Redesigning a minibinder against a plant lipid-transfer protein

The starting design is a helical minibinder of 74 residues that lays its second helix across the target, a non-specific lipid-transfer protein from Aquilegia coerulea. The following loop and the third helix also make contact.

Target sequence: MICVFLVLLAMVQVTQADEAYTCLDIQNYMLACTAFMIGDVPRPSLICCDNLKQVRDWGVTTKDKRETCNCLKLAISTYQHIIDERLASMLGMCEVTLSFSLSKNMDCNSIS

Starting binder sequence: MSPAEEVLDEIREALRDNQDQFEQVIDLAAAYKVHDELAERGLDQFLEYLEEEGDEELAELVREYFRLVKEELQ

Folding the sequences together gives this model.
């Protein structure tokens, strides 16, 4: 039985987490996709794909989508050994649609 | 076969029925090649989870595996 106190805390935490994503949060989410991106496994893991769906759900407004895109671009720029073809195919393999394609040189300003 | 690969085979056997968790080990190992500081945080969280679940033997294998992974990357 969930008491009222725990339910209220859970609702507050969920609301704040849904509204307060940072670039570090996106880097943490992308951690699960690294084995695929560097060629160590043939497909993105289930966790990788689930994390990409959460990143998709962050982008409600055009501003949110641009911020998400810029954070992904920054994260990808810090990663070593990423295979360009895998980065480009990852969203499709996970059946995730973003307002932009993933690449090392994405144009986040073109998002409308 | 490298010493890290031998330990990974033991982890694979221990996780035969938990493929999602084995994939987490593979993802963490790749993360050390990609971004070592982030990978270290992920490993600490994974070990804490295993120890809280009482999977002490698995936690020791994982700890040994990543010690070897880090040695091979230097």
């Amino acid at each position: 039985m969930i008491c009222v106190f725990l339910v209220l805390l859970a609702m507050v935490q969920v609301t704040q987490a849904d509204e307060a994503y940072t670039c570090l949060d996106i880097q943490n989410y992308m951690l699960a996709c690294t084995a695929f991106m560097i060629g160590d496994v043939p497909r993105p893991s289930l966790i990788c794909c689930d994390n990409l769906k959460q990143v998709r759900d962050w982008g409600v407004t055009t501003k949110d989508k641009r911020e998400t895109c810029n954070c992904l671009k920054l994260a990808i720029s810090t990663y070593q050994h990423i295979i360009d073809e895998r980065l480009a195919s990852m969203l499709g393999m996970c059946e995730v649609t973003l307002s932009f394609s993933l690449s090392k040189n994405m144009d986040c300003n073109s998002i409308s | 076969m490298s010493p890290a690969e031998e330990v990974l085979d033991e982890i694979r056997e221990a996780l035969r029925d938990n493929q999602d968790q084995f994939e987490q080990v593979i993802d963490l190992a790749a993360a050390y090649k990609v971004h070592d500081e982030l990978a270290e945080r992920g490993l600490d969280q994974f070990l804490e989870y295993l120890e809280e679940e009482g999977d002490e033997e698995l936690a020791e294998l994982v700890r040994e595996y990543f010690r070897l992974v880090k040695e091979e990357l230097q």

Binder E23 and Q24 rest against target S45 and I47, while binder D27 and A30 meet the stretch around target T34. Farther along, binder V34 and H35 reach target Y79, and binder L38 lies against target Q27 and L31. All structures and binding outcomes here come from computation, not from experiment.

Substitutions always refer to the binder. Each design is built on, and compared with, the working design, meaning the best one so far.

1. Problem: What does I26S do in the second helix? Solution: It gives a poorer predicted binder. The isoleucine only grazes target A35 and V41, yet with serine the binder cannot be placed reliably. A small polar residue may deprive the helix of hydrophobic support.

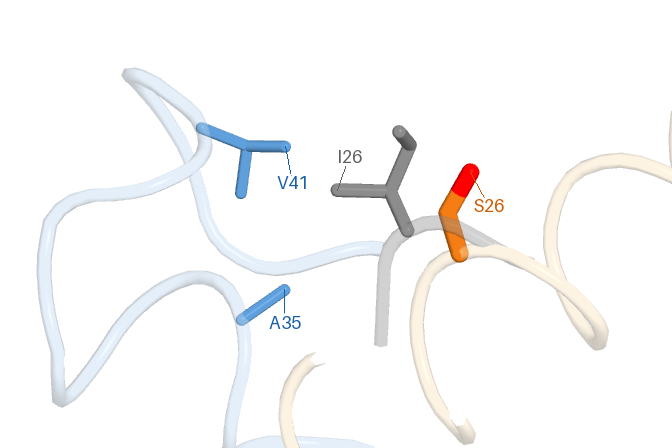
I26S beside target A35 and V41, with the old side chain gray, the new one orange and target residues blue. These views use one predicted model apiece and draw its polar contacts as dashes; the text goes by what most predictions agree on, which may be fewer bonds.

2. Problem: How does A39V fare in the third helix? Solution: It comes out far behind in the prediction. Alanine just brushes target L31, and the valine design has no dependable binding arrangement. A branched side chain may crowd this spot or suit the helix less well.

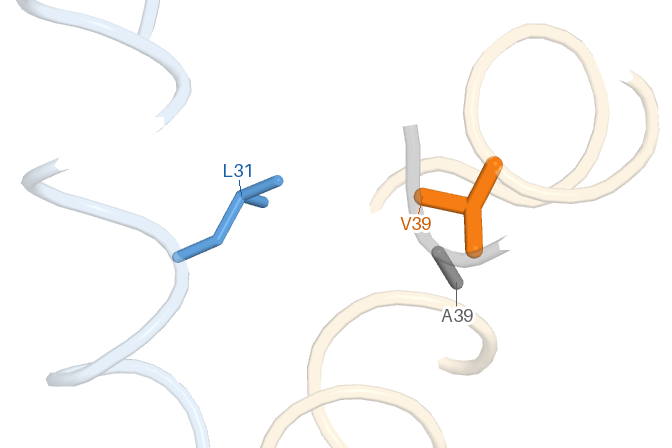
A39V near target L31.

3. Problem: What follows from D20E+E23A+A30Q? Solution: The design is predicted to bind far worse. Beforehand, binder D20 skims target L46, binder E23 meets target S45, and binder A30 nestles among target T34, A35 and I38. Afterward, the binder's placement is uncertain. Glutamine may be too large for the alanine's niche, but the three effects cannot be separated.

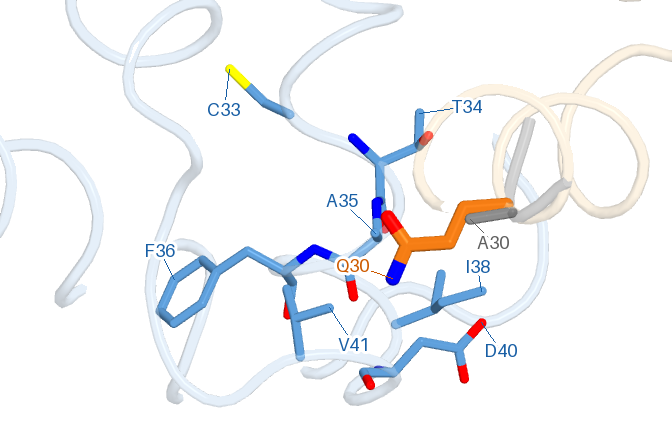
A30Q laid onto the earlier design's pose, with target residues including T34, A35 and I38.

4. Problem: Does K33M change the prediction? Solution: It comes out about level, and lysine stays. Methionine keeps the packing against target I38 and exchanges a salt bridge to target D40 for contact with target H81. Binder V34 also loses touch with target I38. The gains and losses may roughly cancel.

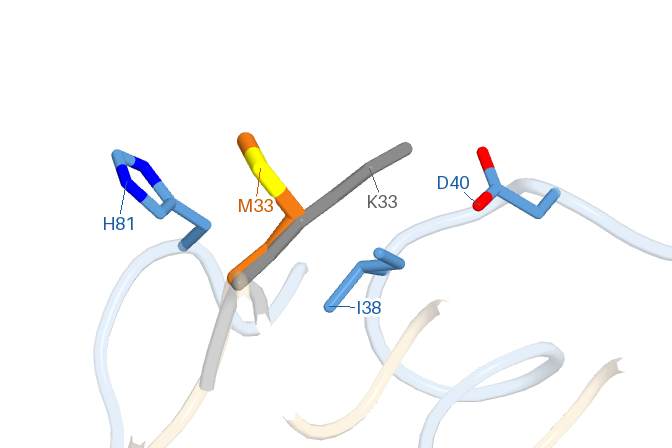
K33M with target I38, D40 and H81.

5. Problem: What happens with V34A, at the end of the second helix? Solution: It is a far better predicted binder and becomes the working design. Alanine gives up valine's packing against target T34, I38 and Y79 but keeps the backbone-to-backbone hydrogen bond with target Q80. Binder D27 and A31 lose backbone hydrogen bonds to target T34, while new bonds join binder D27 to the backbone of target A35, and binder H35 to target Q27. The smaller, helix-friendly residue may let its neighbours settle more favorably.

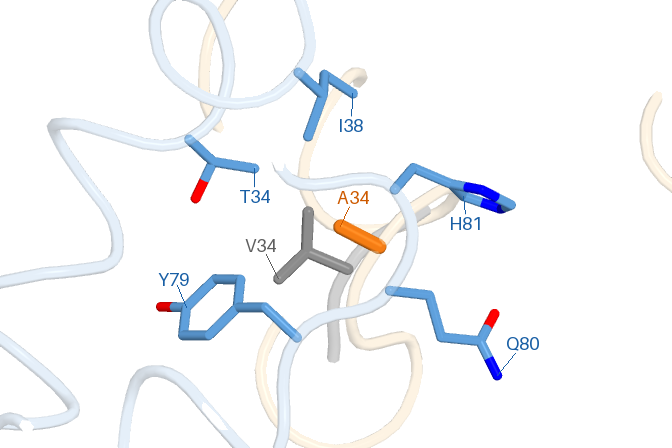
V34A among target T34, I38, Y79, Q80 and H81.

6. Problem: Where does A31G, a turn earlier, leave the design? Solution: It comes out ahead in the prediction and is carried forward. Alanine presses against target L31, whereas glycine only skims target L31 and T34. The contacts do not explain the gain, though removing the methyl group could ease a tight fit.

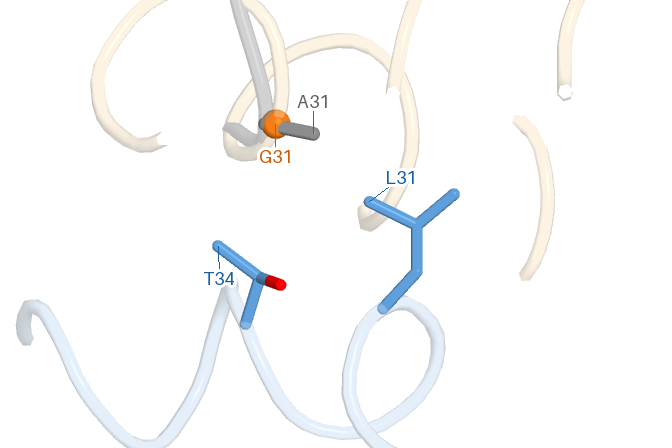
A31G opposite target L31 and T34.

7. Problem: What is the effect of H35Q in the loop? Solution: The design is predicted to bind much worse. Histidine hydrogen-bonds to target Q27 and T78 and lies against target T78 and Y79. Glutamine meets target Q80 instead, and the binder shifts. Binder A34 and D36 gain contact with target Y79, but binder E23, Q24 and D27 lose their links to target S45, I47 and A35, respectively. This loop position seems to help align the whole interface.

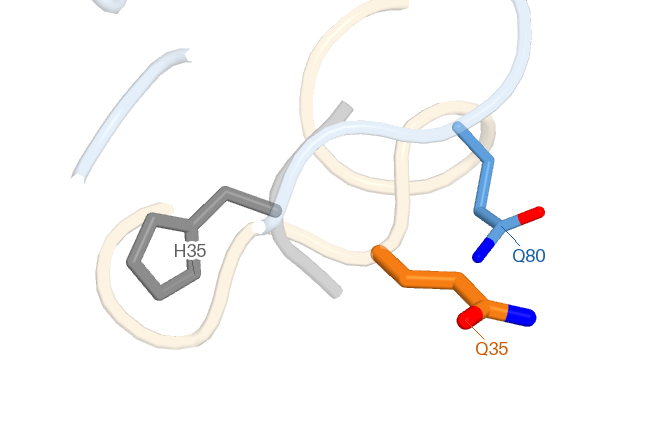
H35Q near target Q80, with the old binder laid onto the new pose.

8. Problem: How does E23D+H35N+Q45R compare? Solution: It is a better predicted binder, and all three substitutions join the working design. Binder D23 rests on target S45 as glutamate did. Binder N35 gives up histidine's packing and its bond to target Q27, hydrogen-bonding to both the backbone and side chain of target T78. Binder R45 brushes target N28 and L31, where glutamine had no lasting contact, and binder A34 now meets target Y79. Asparagine's shorter reach may suit the loop better than glutamine's, but no single substitution can take the credit.

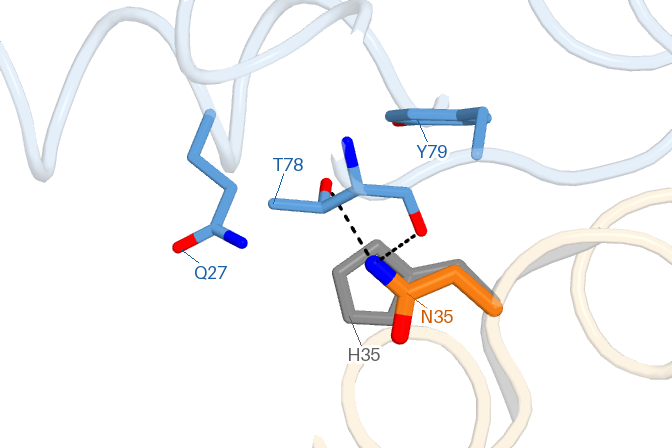
H35N with target Q27, T78 and Y79.

9. Problem: What comes of A34G? Solution: It falls far behind in the prediction. Glycine retains the backbone bond with target Q80 but loses the packing against target Y79, which binder N35 picks up. Binder D27 exchanges a hydrogen bond to the backbone of target T34 for one to target S45. Alanine appears to strike a balance, supporting both packing and the helix without valine's bulk.

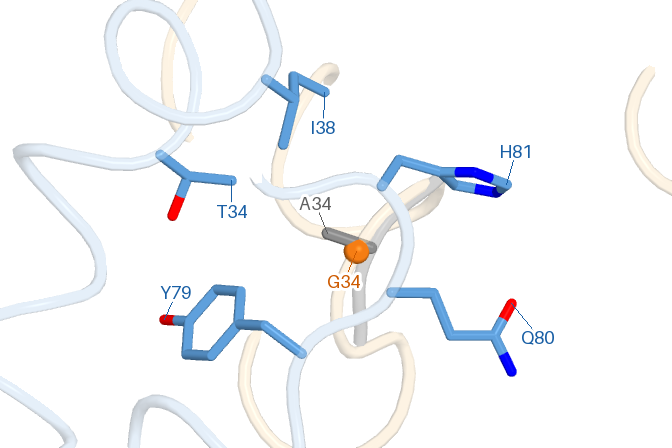
A34G among target T34, I38, Y79, Q80 and H81.

10. Problem: How does the third helix respond to L38K? Solution: The result is a far poorer predicted binder. Leucine lies against target Q27, L31 and Y79, while lysine leaves no convincing model of the complex. Burying a charge on this largely nonpolar patch is probably costly.

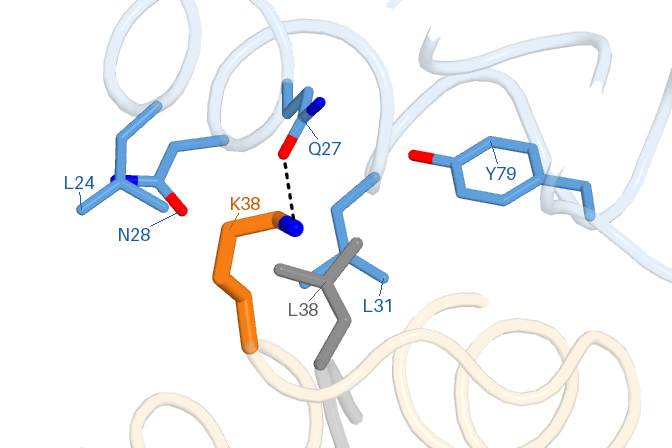
L38K with target L24, Q27, N28, L31 and Y79.

11. Problem: What does A39Y do next door? Solution: It is predicted to bind far worse. Alanine's light touch on target L31 gives way to an uncertain binding position. Together with the valine result, this suggests little room for a larger side chain.

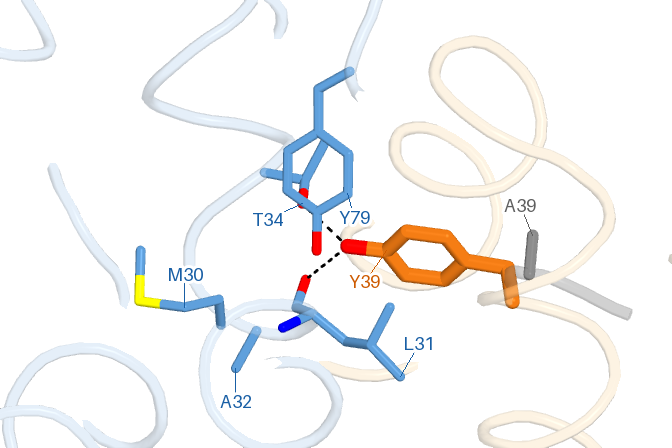
A39Y near target M30, L31, A32, T34 and Y79.

12. Problem: Does G42A make a difference? Solution: Predicted binding is essentially unchanged, and glycine stays. Either residue only grazes target L31, so the added methyl group seems to be tolerated without contributing much.

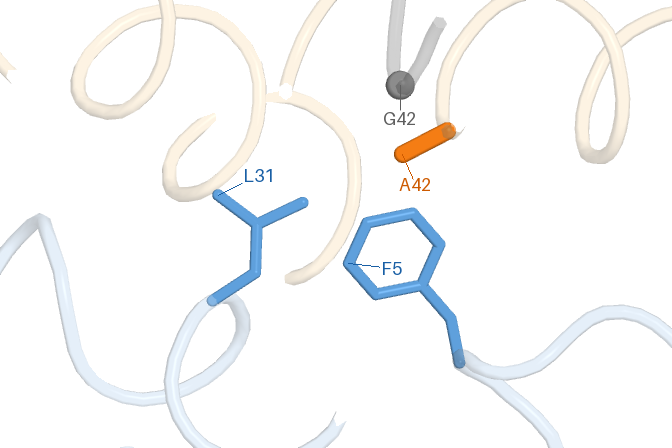
G42A with target F5 and L31.

13. Problem: How does I26W fare? Solution: It is a much poorer predicted binder. Tryptophan rests against target V41, where isoleucine only brushed target A35 and V41, so the contacts alone do not explain the loss. Since serine also trails, a medium-sized hydrophobic residue may fit this position best.

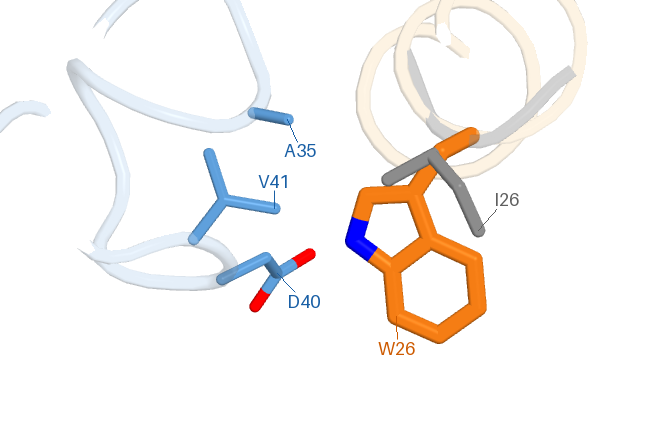
I26W beside target A35, D40 and V41.

14. Problem: What results from A30R+K33Q+L38Y? Solution: The design comes out far behind in the prediction. In the working design, binder A30 fits against target T34, A35 and I38, binder K33 pairs with target D40, and binder L38 covers target Q27, L31 and Y79. The new design cannot be positioned with confidence. Crowding by arginine or tyrosine is plausible, as is a cost from removing lysine's charge, but none is isolated here.

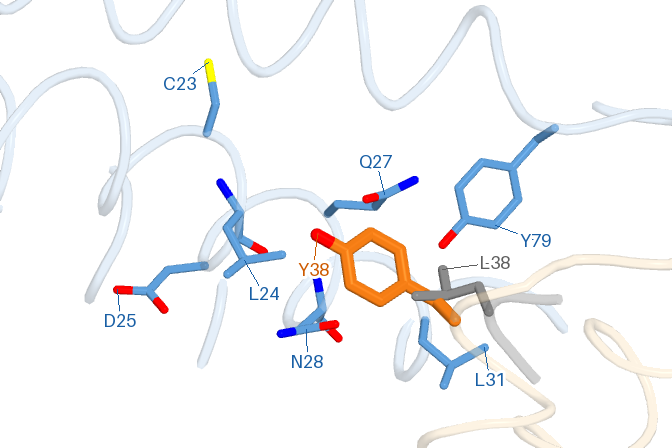
L38Y laid onto the earlier design's pose, with target residues including Q27, L31 and Y79.

15. Problem: What is the effect of L28N in the second helix? Solution: It is predicted to bind worse. Both residues make only glancing contact with target L31, so the interface offers no clear reason. Asparagine may weaken the helix or the binder's own packing.

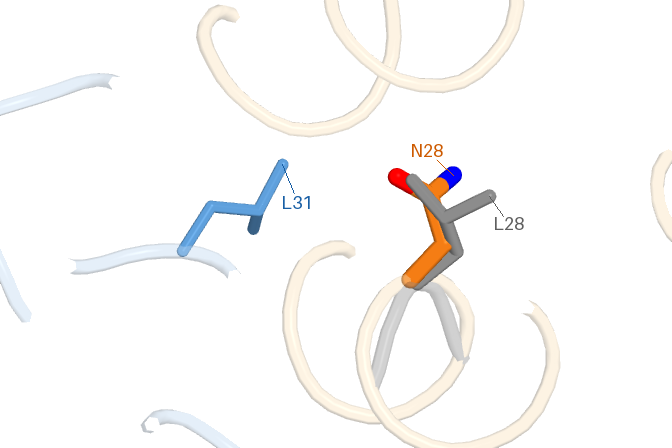
L28N near target L31.

16. Problem: Where does L38P leave the design? Solution: It comes out behind in the prediction. Proline keeps contact with target Q27 and Y79 but loses target L31. Binder R41 gains a hydrogen bond to target Q27, binder N35 meets target Y79, and binder D27 trades its bond to the backbone of target T34 for one to target S45. These gains apparently fail to offset the lost packing and any strain proline puts on the helix.

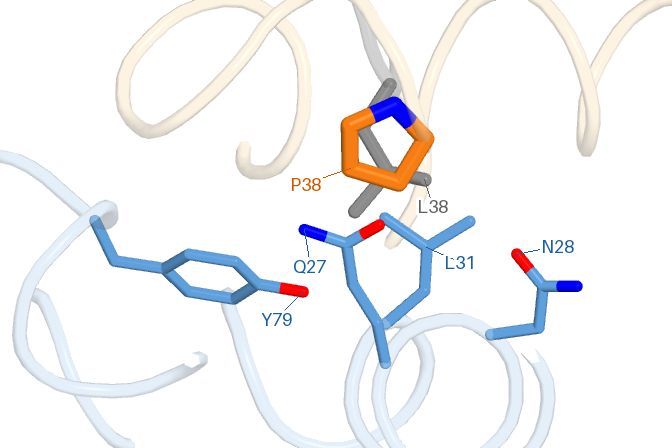
L38P with target Q27, N28, L31 and Y79.

The best design overall is design 8, which carries E23D+A31G+V34A+H35N+Q45R. It is a far better predicted binder than the start, and its interface is modelled with confidence.

Final binder sequence: MSPAEEVLDEIREALRDNQDQFDQVIDLAAGYKANDELAERGLDRFLEYLEEEGDEELAELVREYFRLVKEELQ

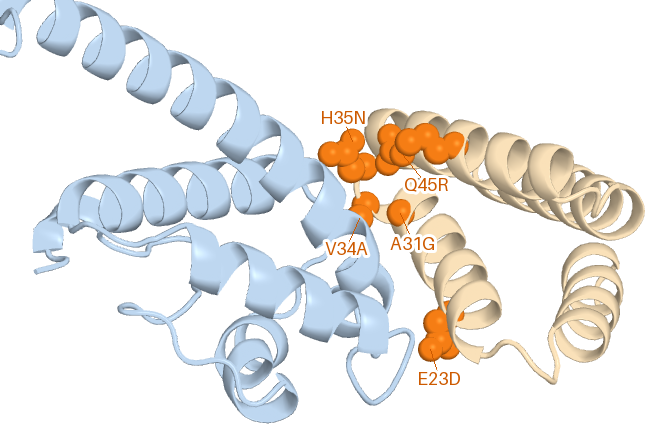
The final complex, with the target pale blue, the binder pale orange and side chains that differ from the start as orange spheres.

Against this target, the predictions favor small residues along the binder's second helix: A30 against target T34, A35 and I38, glycine at 31, and alanine at 34, which meets target Y79 and bonds to the backbone of target Q80. Of these, alanine at 34 has the clearest support.

Polar residues surround this patch. Binder D27 hydrogen-bonds to the backbone of target T34 and A35, and binder N35 to target T78, while binder D20, D23 and Q24 cover target S45 and I47. Binder K33 pairs with target D40, though methionine does about as well. In the third helix, the predictions favor hydrophobic leucine at 38, spanning target Q27, L31 and Y79.

On the binder, they disfavor valine or glycine at 34, glutamine at 35, lysine or proline at 38, added bulk at 39, serine or tryptophan at 26, and asparagine at 28.